# Designing a nanobody against a carrier domain-containing protein

Target, a carrier domain-containing protein: MGLDTVELVICIEKEFAIHIADQDAAQIFTVGQLCAYIELCQFTAHGFAVASQDSIYRRVVQILVGEFGIPAKKINRSARFIDDLGLD

Starting nanobody, with both chains numbered sequentially: EVQLVESGGGLVQTGGSLRLSCTASGSISDFKSMGWYRQVPGTQYELVAGIASTGAISYEDSVKGRFTISRDNAKNTLYLQMNSLKPEDTGMYYCAGILKGGAGFSWGQGTQVTVSS

Modelled complex:
């Protein structure tokens, strides 16, 4: 797990007020999977989804663009963090 | 490490029914929550139905009244009963779950559901 992926996890944990265990993070490879994981975490905590998938996606994109400088045009739900977006 | 394996997908006509199964390699009671996701071609993953260890159940609006999520702890299996299927339900269906105590996140390999008009 590289420095960028560790920092991404920290940013996501703060943004969505969730905890992402290392074993969970090791199974999340795409932007879409991350959004799905966040939604399931929120459902787990509250008994229903707190934010819409589109709201979660927009916030994840804002972090990738703002904190990591990734061009918005490269980001889609199928994009792989390492192979497509260049996170290490 | 708990593995999840989906089955029960297939080709079905509009209005038909399918029951998806998700069998866990460990105890299904070790999950604090589980859900069924689908990826419709050209779109995102969406949580179709979720079930928590508390007994809470949630459904995506477009499947309410047609799909039913359930668990059978004795068989270590999560089910998704899909009735009144529509072509827009076509997609790859995944079983996923978050283990208690930070023990992991499991994501299956998927089972294809194709609804013909």
């Amino acid at each position: 797990m590289g420095l960028d992926t560790v920092e991404l996890v920290i940013c996501i944990e703060k943004e969505f007020a969730i905890h992402i265990a290392d074993q969970d993070a090791a199974q999340i490879f795409t932007v879409g999977q991350l959004c799905a994981y966040i939604e399931l975490c929120q459902f787990t905590a509250h008994g229903f989804a707190v934010a819409s998938q589109d709201s979660i996606y927009r916030r994840v994109v804002q972090i990738l663009v703002g904190e990591f400088g990734i061009p918005a045009k490269k980001i889609n739900r199928s994009a792989r963090f390492i192979d497509d977006l260049g996170l290490d | 490490e708990v593995q999840l394996v989906e089955s029960g997908g297939g080709l079905v006509q509009t209005g038909g029914s399918l029951r998806l199964s998700c069998t866990a390699s460990g105890s299904i009671s070790d999950f604090k929550s589980m859900g069924w996701y689908r990826q419709v071609p050209g779109t995102q993953y969406e949580l179709v139905a979720g079930i928590a260890s508390t007994g809470a159940i949630s459904y995506e609006d477009s499947v309410k009244g047609r799909f039913t999520i359930s668990r059978d702890n004795a068989k270590n299996t999560l089910y998704l009963q899909m009735n009144s299927l529509k072509p827009e339900d076509t997609g790859m269906y995944y079983c996923a779950g978050i283990l208690k105590g930070g023990a992991g996140f499991s994501w299956g390999q998927g089972t294809q559901v194709t609804v013909s008009s």

All structures and binding effects here are predicted by computation; none is measured in a laboratory.

## CDR1, CDR2 and the CDR3 loop

What does K32L do in CDR1, where the nanobody's lysine rests against target Thr44?

Prediction: The candidate performs about as well in silico as the starting design, which remains the template. Leucine still meets Thr44, suggesting that this contact needs no positive charge. Elsewhere, binder Ile98 leaves target Tyr37, and binder Gly104 loses its backbone hydrogen bond to target Asp24.

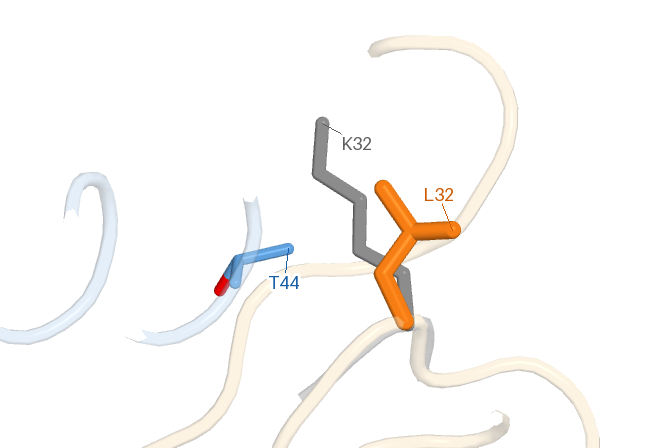
K32L beside Thr44, with the old side chain gray, the new one orange and target residues blue. These views use one predicted model apiece and draw its polar contacts as dashes; the description keeps to bonds found in a majority of the models.

How do S58P and A103R fare together? In CDR2, Ser58 lies against target Phe43; in CDR3, Ala103 grazes target Gln23.

Prediction: The pair outperforms the template in silico and replaces it. Pro58 touches target Phe43 and Phe48, while Arg103 only brushes Gln23 and Asp24. Binder Ser33 gains a hydrogen bond to the backbone of target Leu40, and binder Tyr37 gains one to target Glu39. Proline's nonpolar ring plausibly suits the aromatic patch, though neither mutation is tested alone.

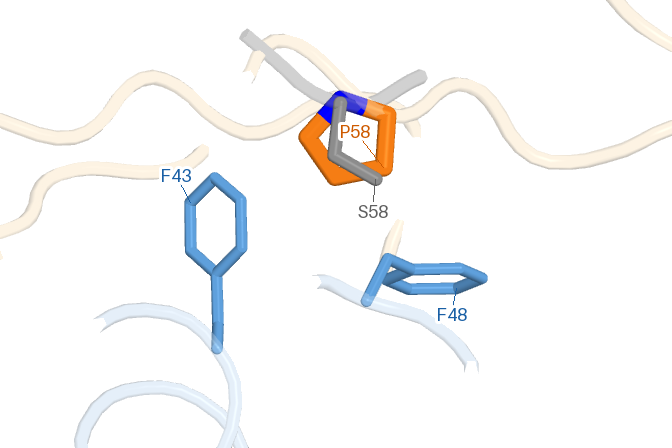
S58P beside target Phe43 and Phe48.

## The aromatic side chain at position 105

What follows from T54S with F105Y? Thr54 in CDR2 skims target Thr44. Phe105 in CDR3 sits against target Asp24, Gln27, Ile28 and Tyr37, its backbone hydrogen-bonded to Asp24.

Prediction: Binding is predicted to diminish sharply, and the template stays. No reliable pose emerges, so there are no new contacts to explain the loss.

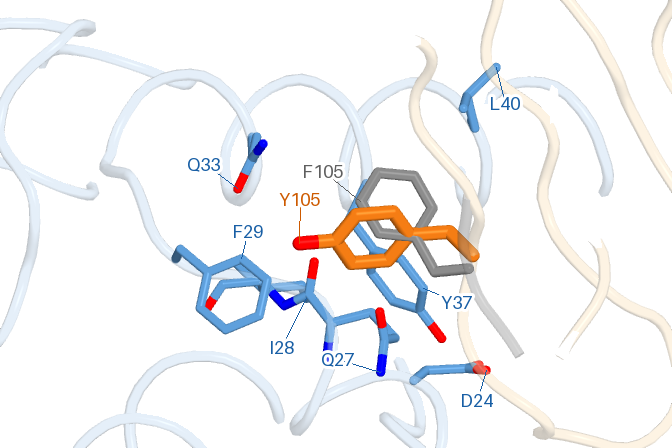
F105Y, laid onto the earlier design's pose, among target residues including Asp24, Ile28 and Tyr37.

And what of F105Y alone, which adds just a hydroxyl to the ring lying against target Ile28 and Tyr37?

Prediction: This candidate also underperforms badly in silico, with no dependable pose, and is dropped. The hydroxyl is enough to upset this template, perhaps because burying a polar group is costly unless it can reach a hydrogen-bond partner.

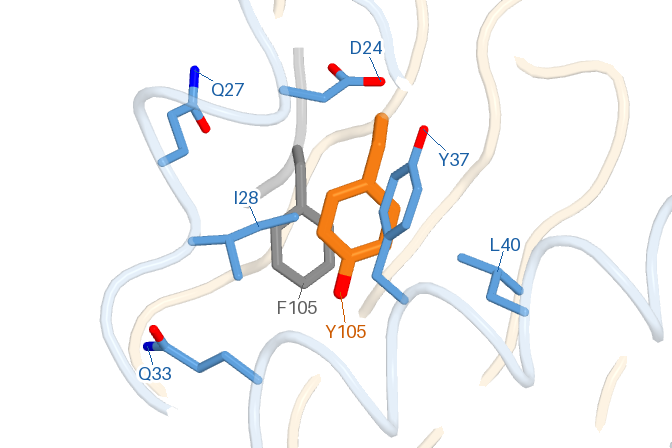
F105Y near target Asp24, Gln27, Ile28 and Tyr37.

## Small residues facing Leu40 and Phe43

What does G97A change at the base of CDR3, where glycine makes glancing contact with target Leu40?

Prediction: The mutation is predicted to diminish binding and is not kept. Ala97 has no consistent target contact, and neighboring Ile98 loses target Cys41. The added methyl may shift the loop, since alanine allows fewer backbone shapes than glycine.

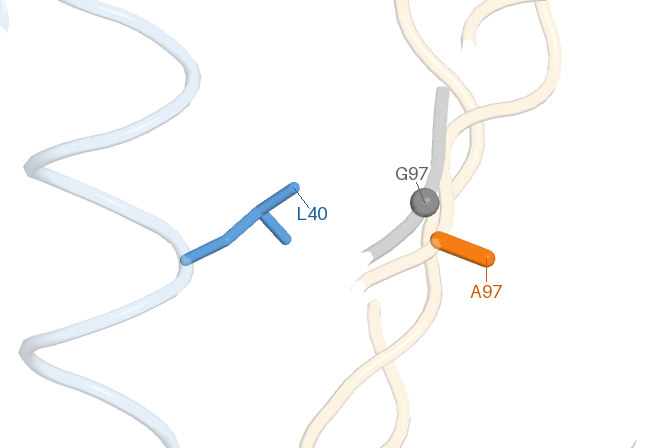
G97A near target Leu40.

How does the template respond to A52P, A96G and G104E? Ala52 in CDR2 contacts target Phe43. In CDR3, Ala96 grazes target Leu40, and the Gly104 backbone hydrogen-bonds to target Asp24.

Prediction: The candidate underperforms severely in silico, yields no trustworthy pose and is discarded. Proline could distort CDR2, or glutamate could crowd and repel Asp24, but the effects cannot be separated.

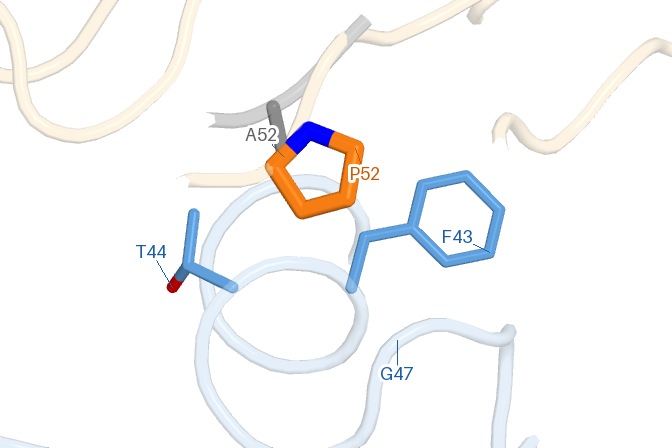
A52P beside target Phe43, Thr44 and Gly47.

What happens with G50L and I57D in CDR2, where Gly50 just reaches target Phe43 and Ile57 has no regular target contact?

Prediction: Together they are predicted to diminish binding, so the template holds. Leu50 does settle against Phe43, while Asp57 stays clear of the target. Despite some added framework contacts, binder Ser33 and Gly104 lose their hydrogen bonds to target Leu40 and Asp24, and binder Ile98 leaves target Tyr37. Leucine's bulk may tilt the nanobody, though the aspartate could also contribute.

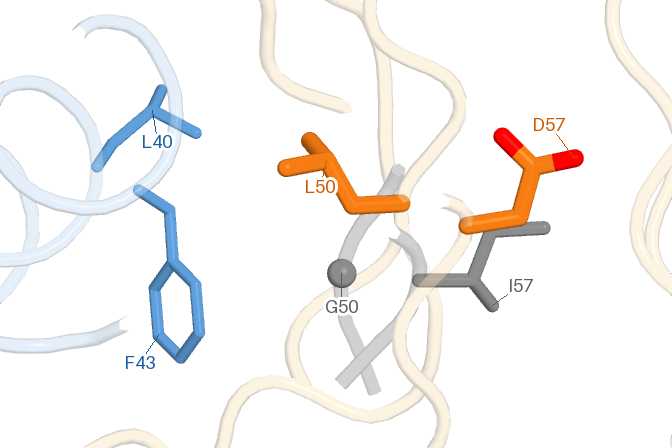
G50L and I57D, with target Leu40 and Phe43.

## Contacts across the three loops

What do S33A, T54S and F105Y do together? Ser33 in CDR1 hydrogen-bonds to target Thr44 and the Leu40 backbone. Thr54 skims Thr44, and Phe105 lies against target Asp24, Gln27, Ile28 and Tyr37.

Prediction: The combination is predicted to boost binding and becomes the template. Ala33 gives up serine's hydrogen bonds but stays against Leu40. Ser54 meets Thr44 and hydrogen-bonds to the backbone of target Phe43. Tyr105 keeps the ring contacts and hydrogen-bonds to the backbones of target Gln33 and Tyr37.

Only S33A separates this candidate from the earlier T54S and F105Y pair, so alanine makes the difference in this setting. Releasing serine's bonds may let the nanobody settle where the tyrosine hydroxyl finds partners.

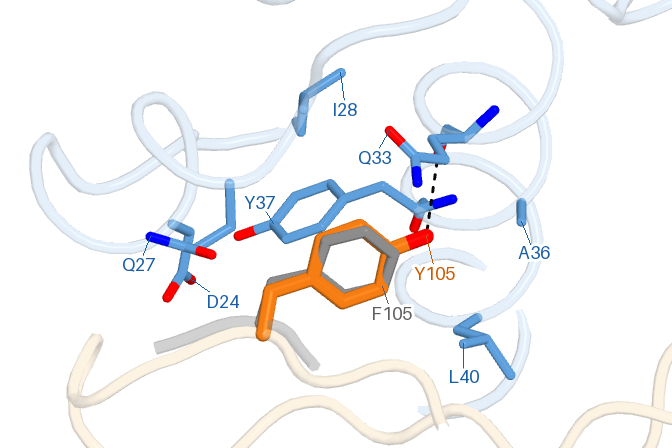
F105Y among target residues including Ile28, Gln33 and Tyr37.

What about S54G, G102D and R103Y? Ser54 hydrogen-bonds to the target's Phe43 backbone. In CDR3, Gly102 brushes target Ala21, Gln23 and Asp24, and the Arg103 backbone hydrogen-bonds to Gln23.

Prediction: A steep drop in binding is predicted, with no credible pose, and the template stands. Glycine removes the hydroxyl at position 54, while the other mutations make the loop more negative near Asp24. Either effect could matter.

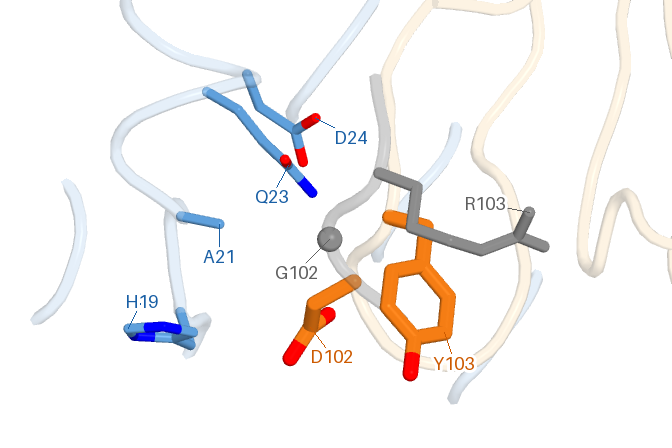
G102D and R103Y near target His19, Ala21, Gln23 and Asp24.

## The tip and base of CDR3

What comes of G102A with G104S? Gly102 lightly touches target Ala21, Gln23 and Asp24, and Gly104 bonds through its backbone to Asp24.

Prediction: This pair underperforms heavily in silico and is set aside, again without a reliable pose. Both new side chains are small, which suggests that at least one position needs glycine's flexibility or its lack of bulk.

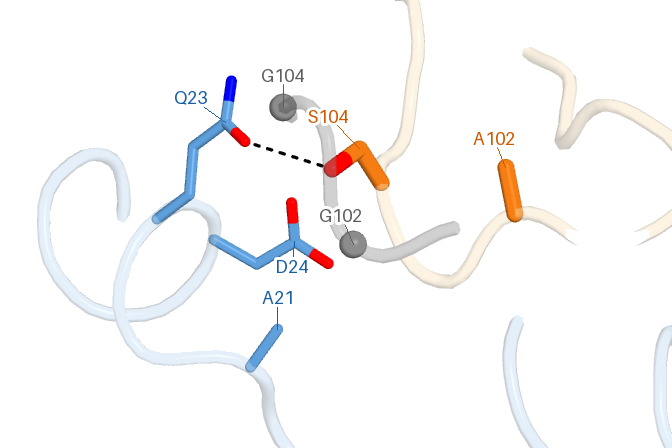
G102A and G104S near target Ala21, Gln23 and Asp24.

What does A96T do at the base of CDR3, where alanine now makes no lasting contact with the target?

Prediction: A96T outperforms the template in silico and is carried forward. Thr96 only grazes target Leu40, but binder Tyr37 and Tyr45 gain contacts with target Leu40 and Arg77, respectively. Hydrogen bonds from binder Lys32 to target Thr44 and from binder Tyr37 to target Ala36 disappear. The benefit may be indirect, with a small branched side chain adjusting how the framework sits.

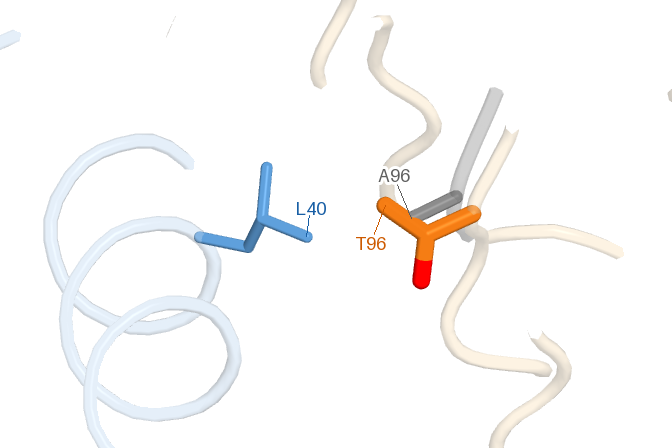
A96T near target Leu40.

How do A52S, G102R and Y105W fare? Ala52 touches target Phe43, Gly102 skims the surface around target Gln23, and Tyr105 hydrogen-bonds to the backbones of target Gln33 and Tyr37.

Prediction: Binding is predicted to diminish greatly, no dependable pose appears, and the template is retained. Tryptophan is larger than tyrosine and lacks its hydroxyl, but a polar residue beside Phe43 or the loss of Gly102 could also be responsible.

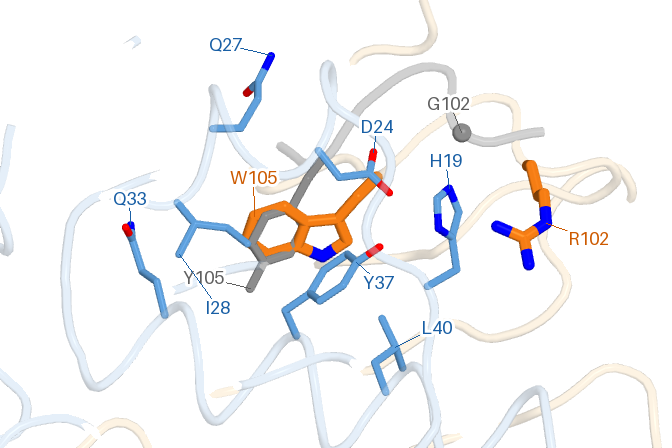
Y105W and G102R with target residues including His19, Asp24, Ile28 and Tyr37.

What is the effect of T96L with G104Y, given that Thr96 grazes target Leu40 and the Gly104 backbone bonds to target Asp24?

Prediction: In silico, the candidate underperforms by a wide margin and is not adopted. With no trustworthy pose to inspect, crowding at either site is only a guess, although every Gly104 replacement so far has come with a large loss.

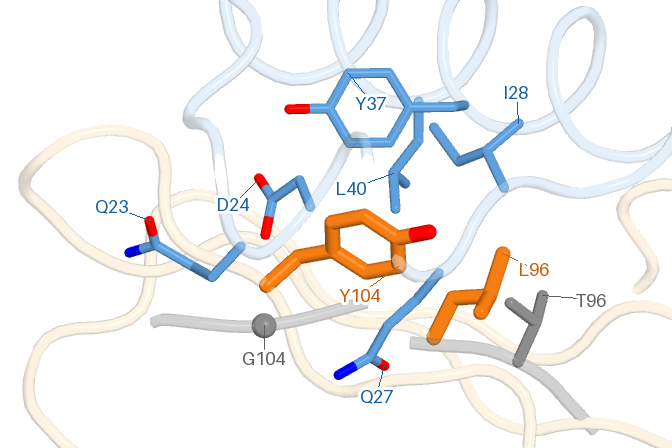
G104Y and T96L with target residues including Asp24, Tyr37 and Leu40.

## The contacts at Tyr105 and CDR2

What do S54L and Y105H bring? Ser54 hydrogen-bonds to the backbone of target Phe43, and Tyr105 to those of target Gln33 and Tyr37.

Prediction: They are predicted to diminish binding drastically, giving no credible pose, so the template stays. Leucine's side chain cannot hydrogen-bond, and histidine may be too short to reach tyrosine's partners.

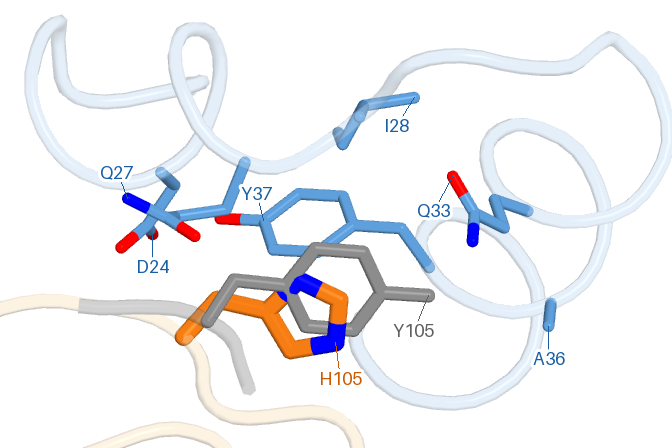
Y105H near target Ile28, Gln33 and Tyr37.

And how do S54D and Y105K fare, replacing the same residues beside target Phe43 and Tyr37 with charged ones?

Prediction: This candidate also underperforms severely in silico, lacks a reliable pose and is dropped. Aspartate normally cannot donate a hydrogen bond to a backbone carbonyl, and lysine has no ring to lay against target Ile28 and Tyr37. Either could account for the loss.

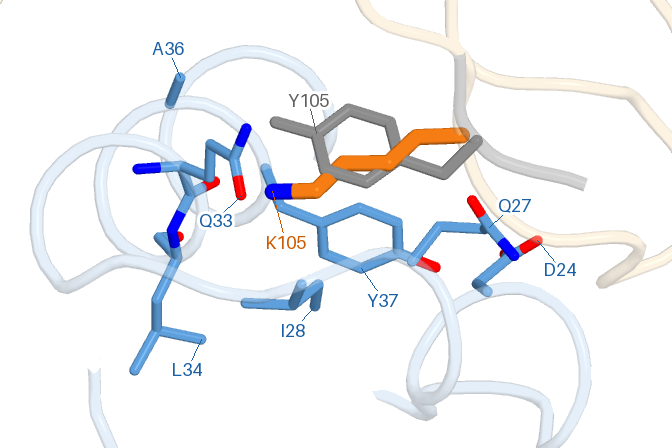
Y105K, laid onto the earlier design's pose, near target Ile28, Gln33 and Tyr37.

What happens when P58S and Y105F restore the starting residues? Pro58 rests on target Phe43, and Tyr105 bonds to the backbones of target Gln33 and Tyr37.

Prediction: The reversal is predicted to diminish binding markedly and is not kept. Ser58 still touches Phe43, and Phe105 keeps most ring contacts, but tyrosine's hydrogen bonds vanish, as does the bond from binder Ser54 to Phe43. These losses plausibly contribute, though the two mutations cannot be weighed separately.

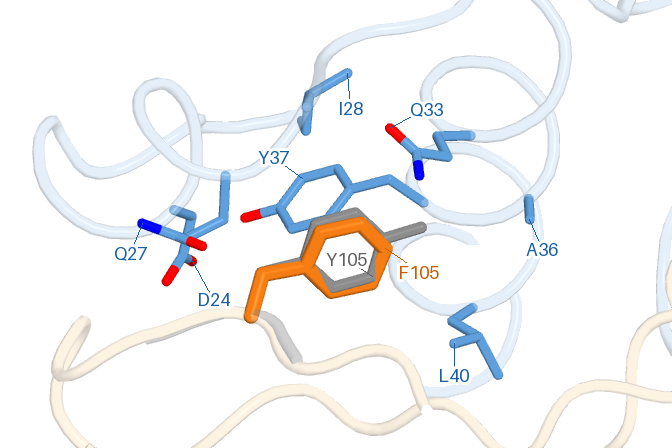
Y105F among target residues including Ile28, Gln33 and Tyr37.

## What the target wants

The best design carries S33A, T54S, S58P, A96T, A103R and F105Y. It far outperforms the starting nanobody in silico, and its interface is predicted with confidence.

Final sequence: EVQLVESGGGLVQTGGSLRLSCTASGSISDFKAMGWYRQVPGTQYELVAGIASSGAIPYEDSVKGRFTISRDNAKNTLYLQMNSLKPEDTGMYYCTGILKGGRGYSWGQGTQVTVSS

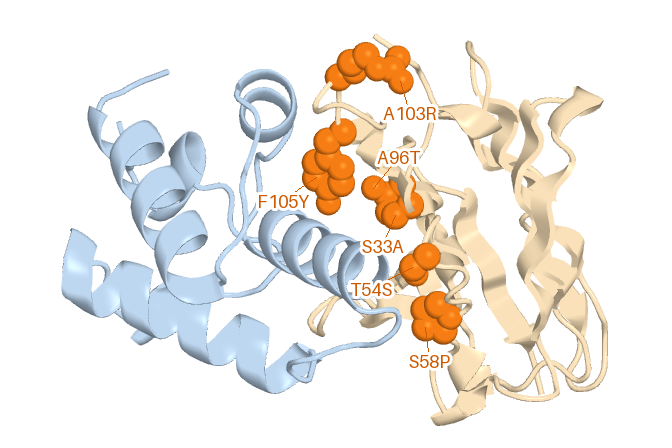
The final complex, with the target pale blue, the binder pale orange and side chains that differ from the start as orange spheres.

The predictions favor a binder that covers the target's helical face from Asp24 to Thr44. They favor tyrosine at binder position 105, lying against target Ile28 and Tyr37 and hydrogen-bonding to the backbone, provided Ala33 accompanies it. Around target Phe43, they favor compact binder residues: nonpolar Ala52 and Pro58, with Ser54 supplying a hydrogen bond.

Target Leu40 is met by the binder's Ala33, Tyr37 and Ile98, with a small branched threonine favored nearby at 96. The backbones of binder Arg103 and Gly104 hold target Gln23 and Asp24, while framework Gln44 and Tyr45 meet target Arg77.

The predictions argue against replacing the binder's glycines at 50, 97, 102 and 104, or exchanging Ser54 and Tyr105 for bulkier or charged residues. Of these warnings, only the one at position 97 rests on a mutation tested alone.